A nanobody against a bacterial 2Fe-2S domain

Our target is a bacterial protein containing a 2Fe-2S iron-sulfur cluster binding domain. The site we are looking at brings together an acidic helical stretch, a largely nonpolar loop and a strand bearing neighbouring lysines.

Here is the target: MPKLTIYNPRGELEAEGEVESGTNLLQASVKLGAKHGSACGGVCSCSTCHCWVKKGFDSLSEQEDNEADILDRAFDVKPISRLGCQAEISNEDVVYQITEESERTWYDEHPKERHEAEAKGLWPPKK

And here is the starting nanobody: QVQLQESGGGLVQAGGSLRLTCALSERTDNLVAMGWFRQPPGKEREFVASLIWKRGRTHYTDSVKGRFTISRDNAENTLYLQMNSLKTEDTAVYYCAAHFDDPSYDGIKEDYWGQGTQVTVSS

Every structure and binding change here is a computed prediction, not an observation. Numbering runs sequentially along each chain, with no antibody scheme. Each round mutates the current lead, meaning the best binder so far.

1. We begin with R to K at position 57, in CDR2, which is predicted to hurt binding badly. The arginine forms a salt bridge with target D65, hydrogen-bonds to the backbone of target Q63 and lies against target A68. With lysine, no reliable pose emerges, suggesting that positive charge alone cannot replace arginine's reach and hydrogen bonding.

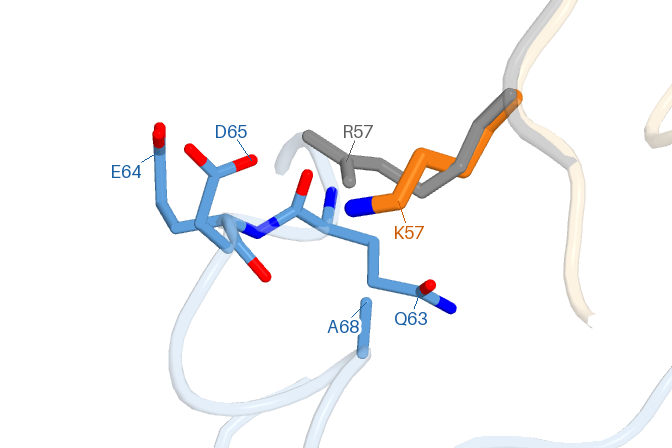
R to K at position 57 is overlaid on the earlier pose, with the old side chain gray, the new one orange and target Q63, D65 and A68 blue. Throughout, dashed lines are the polar contacts of just the one model drawn; the text counts only contacts that most of the models share.

2. Next come Y to T at position 105 and K to G at position 109, which weaken predicted affinity. In CDR3, the tyrosine rests against target K54 and V95, while threonine makes no lasting contact. Position 109 only grazes target K54 either way. Lost packing or a floppier loop could be responsible.

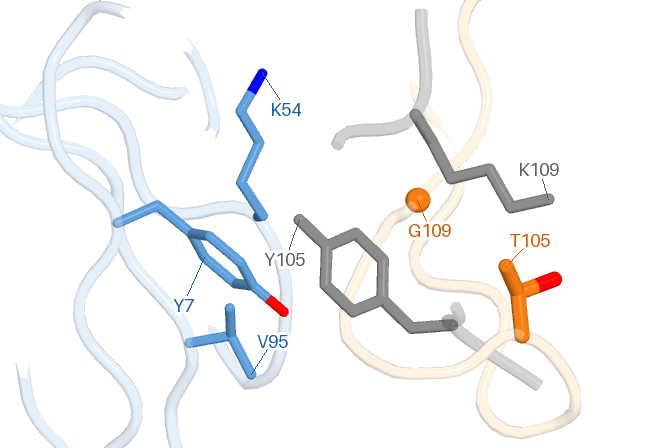
Y to T at position 105 and K to G at position 109 appear with target Y7, K54 and V95.

3. In the calculations, V to E at position 32 appears to compromise binding severely. This CDR1 valine sits against target F57, and the variant cannot be placed with confidence. A carboxylate is probably a poor partner for that nonpolar ring.

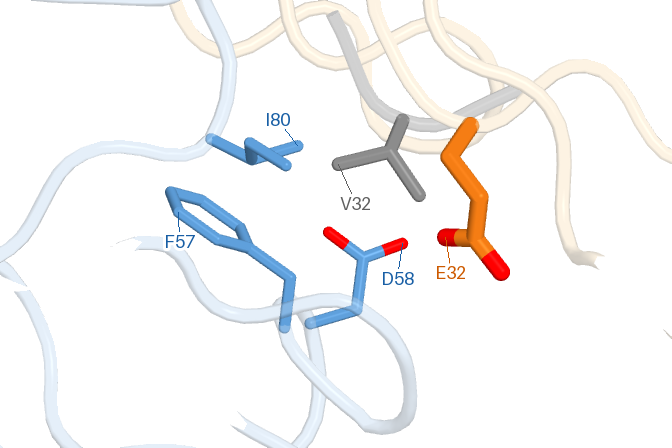
V to E at position 32 appears with target F57, D58 and I80.

4. Against the current lead, combining M to W at position 34, G to I at 35, I to F at 52 and Y to F at 105 sharply lowers predicted affinity. No dependable pose results. Positions 34 and 35 originally skim target P79 and position 52 meets target F57, so added bulk may crowd the interface.

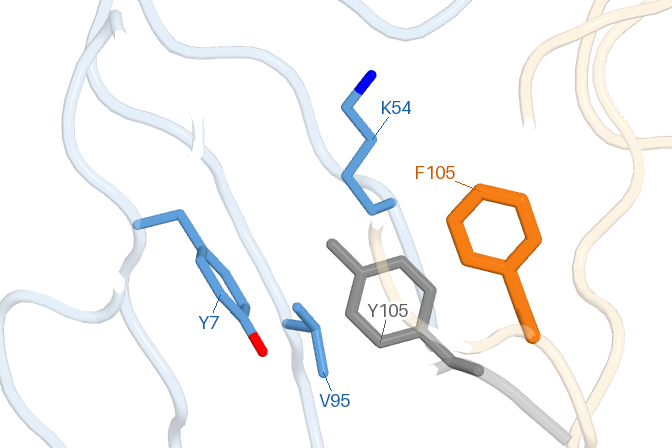
Y to F at position 105 is overlaid on the earlier pose beside target Y7, K54 and V95.

5. For S to V at position 50, I to N at 52, H to I at 99 and I to T at 108, computed binding is much weaker. In the lead, binder S50 touches target P79, and binder H99 hydrogen-bonds to the backbone of target K54. Isoleucine's side chain cannot make that bond, but the pose is uncertain and no single mutation can be blamed.

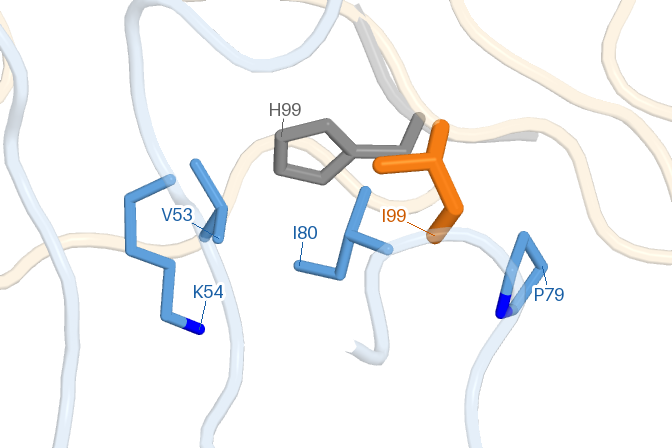
H to I at position 99 appears with target K54, P79 and I80.

6. The variant with M to I at position 34, R to Y at 57, D to N at 102 and Y to R at 105 falls far below the lead in predicted binding. Its placement is unresolved. Giving up the salt bridge to target D65 may contribute, as may putting arginine near target K54.

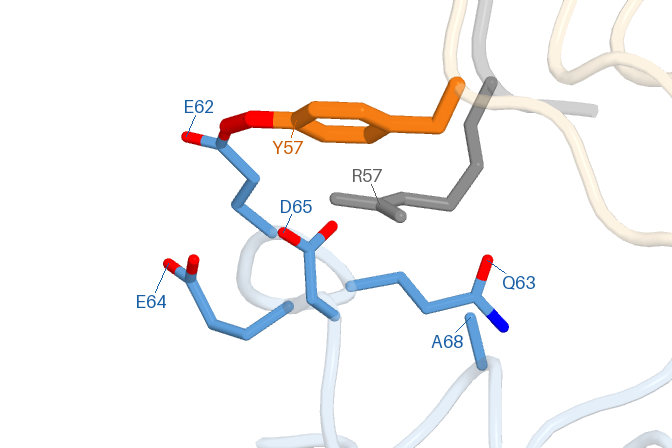
R to Y at position 57 appears with target Q63, D65 and A68.

7. Now take I to V at position 108, which is predicted neither to help nor to hurt, so the lead stands. Isoleucine touches target Y7, G11, K54 and Q97; valine keeps only G11. Elsewhere, binder K54 loses its packing with target D58, and binder R55 its salt bridge with target E62. These losses don't explain the tie.

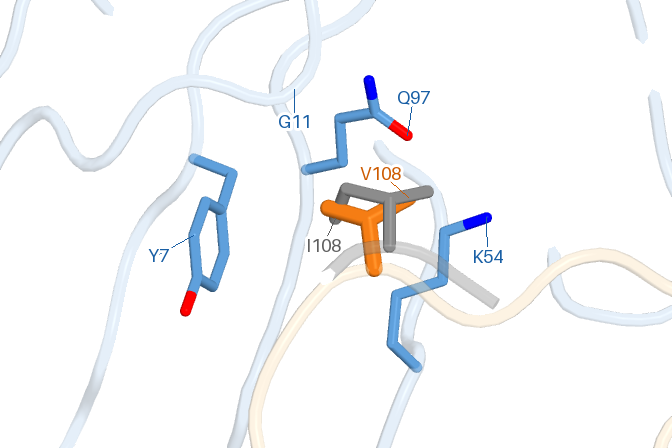
I to V at position 108 appears with target Y7, G11, K54 and Q97.

8. Together, D to R at position 101 and Y to D at position 105 greatly weaken modelled affinity, leaving no trustworthy pose. Binder D101 lies along target K55 and hydrogen-bonds to the backbone of target G56. Arginine there could repel the lysine, though losing the tyrosine's packing may also matter.

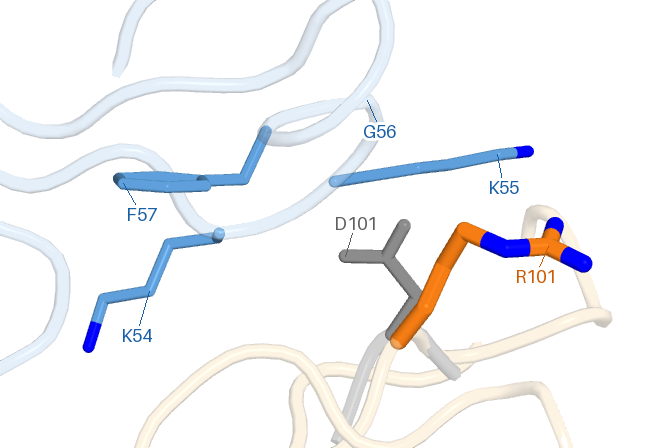
D to R at position 101 is overlaid on the earlier pose beside target K55 and G56.

9. By prediction, M to A at position 34 appears neutral, and we keep methionine. Both residues merely brush target P79, so this side chain probably adds little at the interface.

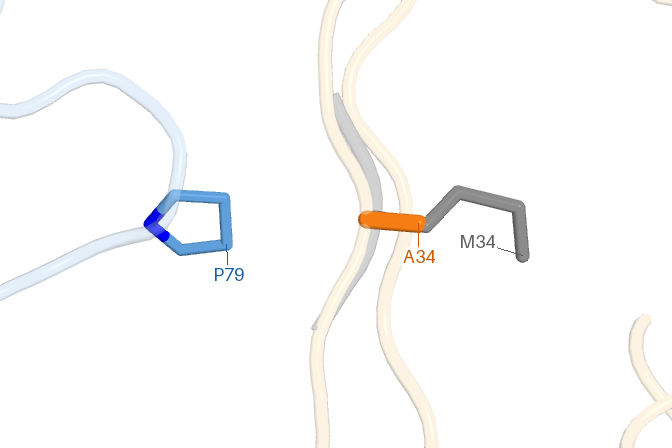
M to A at position 34 appears with target P79.

10. Relative to the lead, G to P at position 35, S to T at 50, G to S at 107 and I to M at 108 lower expected affinity steeply. Binder positions 35 and 50 both lie near target P79, and proline might distort the binder's backbone there. Without a credible pose, the cause remains open.

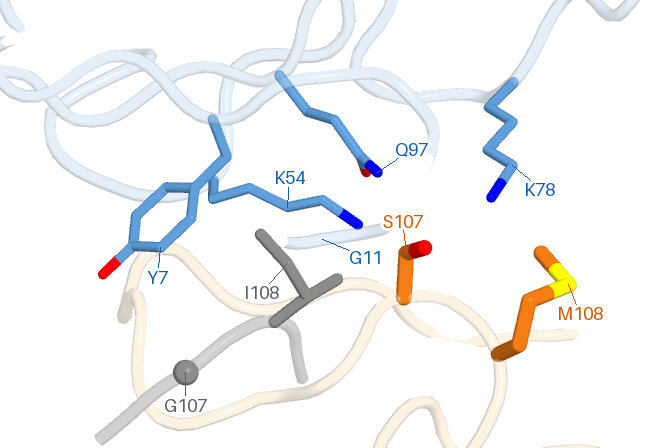
I to M at position 108 and G to S at position 107 are overlaid on the earlier pose near target Y7, G11 and K54.

11. For I to A at position 52, computed binding is much tighter, and this becomes the current lead. Alanine still touches target F57. Nearby, binder R55 trades its salt bridge with target E62 for hydrogen bonds to the backbone of target D58 and L60, despite approaching the target's positively charged R82. Binder I108 loses its packing with target Y7. The smaller side chain plausibly lets CDR2 settle more favourably.

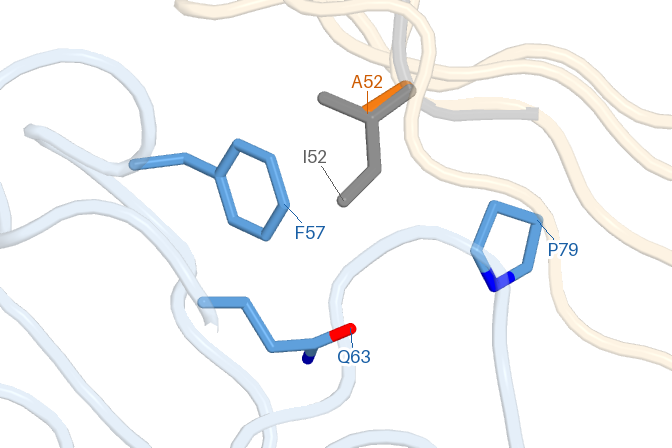
I to A at position 52 appears with target F57, Q63 and P79.

12. The variant with R to K at position 55 underperforms the new lead in predicted binding. Lysine makes a salt bridge with target E62 and avoids target R82, but loses the backbone bonds to target D58 and L60. Those bonds, well suited to arginine's branched tip, seem to be worth more.

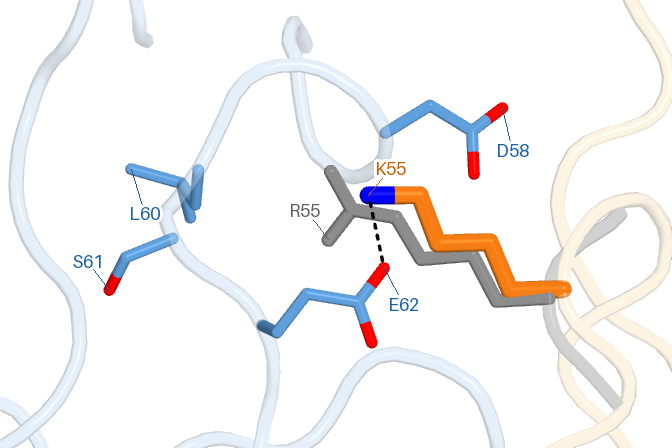
R to K at position 55 appears with target D58, L60 and E62.

13. We turn to G to H at position 35 with D to G at position 111, which is predicted to hurt binding greatly. Binder G35 just reaches target P79, while binder D111 has no persistent partner. The variant finds no convincing pose. Every replacement of G35 has accompanied a large drop, hinting at limited room, but none was tested alone.

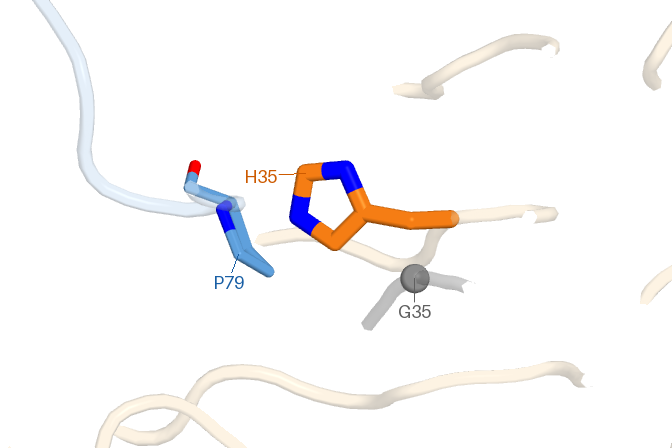
G to H at position 35 appears with target P79.

14. With the lead as baseline, N to Y at position 30, G to E at 107, I to L at 108 and K to A at 109 raise predicted affinity, and all are carried forward. Positions 107 and 108 previously made only glancing contact. Now binder E107 hydrogen-bonds to target Y7 and lies against target K55 and V95, while binder L108 meets target Y7, G11 and K54. Target K55 also gains a salt bridge with binder D101 and a hydrogen bond with the backbone of binder D102. Binder Y30 and A109 make no stable contact, so positions 107 and 108 look relevant, though neither is isolated.

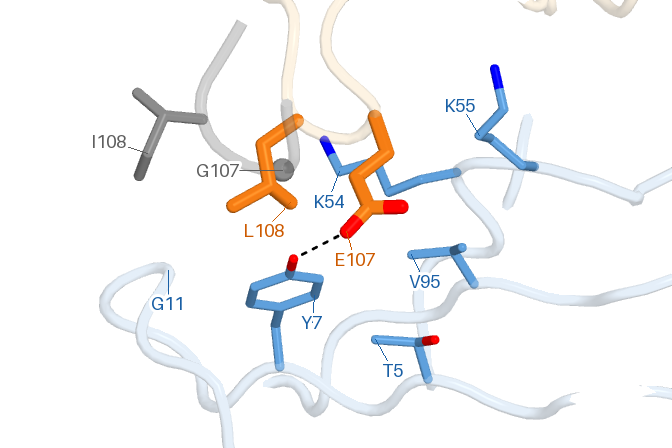
G to E at position 107 and I to L at position 108 appear near target Y7, K54, K55 and V95, with the old binder overlaid on the new pose.

15. In the model, R to L at position 57 appears to compromise binding heavily. Leucine touches target E62 but cannot keep the hydrogen bonds to target Q63 or the salt bridge to target D65. The binder seems to shift: its F37 gains target V77 and K78 and its T61 bonds to target D72, while its S50 loses target P79 and its H59 loses target L71. The new contacts apparently cannot compensate.

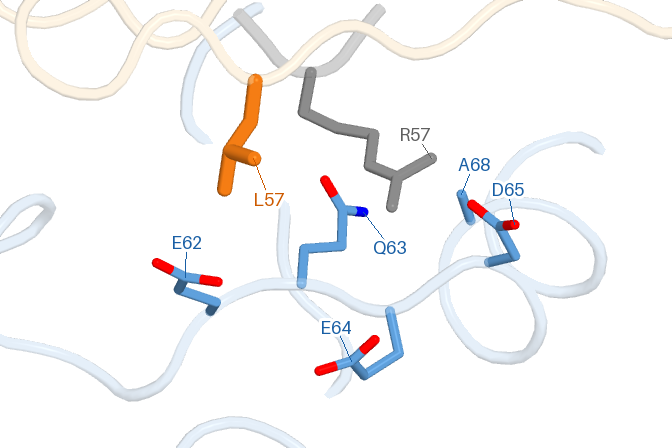
R to L at position 57 appears with target E62, Q63 and D65.

16. Compared with the lead, Y to T at position 105 keeps predicted affinity about level and is not adopted. By now the tyrosine only grazes target K55, and threonine hydrogen-bonds to that residue through its backbone. Unlike in round 2, there is little ring packing to lose, although that round also changed position 109.

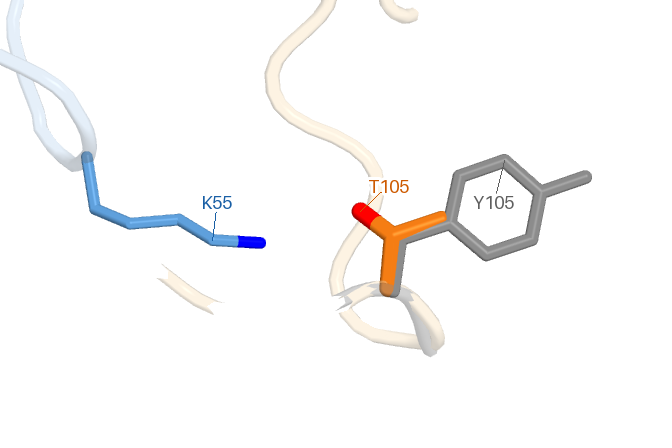
Y to T at position 105 appears with target K55.

17. The variant with D to N at position 102 and D to L at position 111 outperforms the lead in predicted binding and replaces it. Binder N102 preserves the backbone hydrogen bond to target K55. Binder L111 nestles against target K78 and P79, where aspartate had no regular contact. That nonpolar packing is a plausible explanation, but the mutations are not tested separately here.

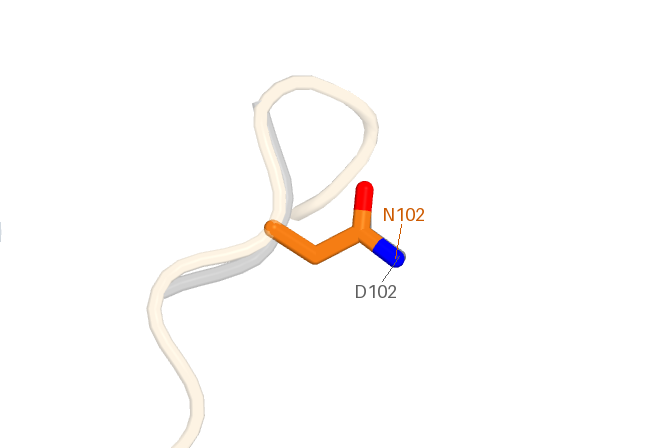
D to N at position 102 is shown, with no target residue close enough to draw.

That last variant is the best overall, predicted to bind far better than the start, with a confidently modelled interface. Its sequence is: QVQLQESGGGLVQAGGSLRLTCALSERTDYLVAMGWFRQPPGKEREFVASLAWKRGRTHYTDSVKGRFTISRDNAENTLYLQMNSLKTEDTAVYYCAAHFDNPSYDELAELYWGQGTQVTVSS

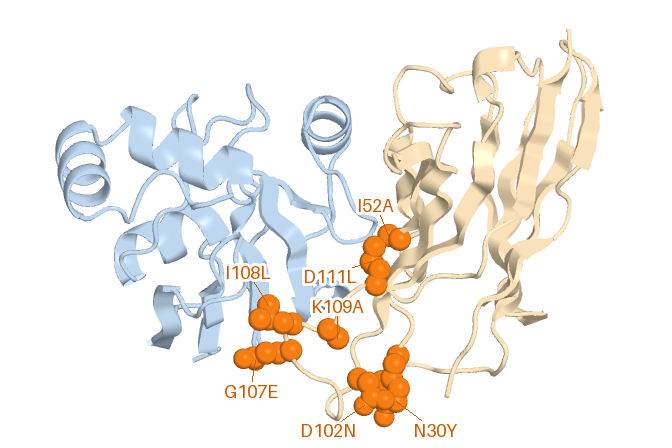
The final complex shows the target in pale blue, the binder in pale orange and the side chains that differ from the start as orange spheres.

So what does this target want? In CDR2, the predictions favour a small alanine at position 52 beside target F57, and arginines at 55 and 57 that hydrogen-bond to the target's backbone, the latter also pairing with target D65. They favour nonpolar valine at binder position 32. Binder A33, F37, F47 and S50 cover the target's V77 to P79 loop, and binder H59, K65 and H99 supply polar contacts, though none of these is tested alone.

In CDR3, with less certainty because the mutations come in groups, the predictions favour acidic residues at 101 and 107 near target K55, and leucines at 108 and 111 for packing. They argue against lysine at binder position 55 or 57, leucine at 57, negative charge at 32 and, more tentatively, anything larger than glycine at 35.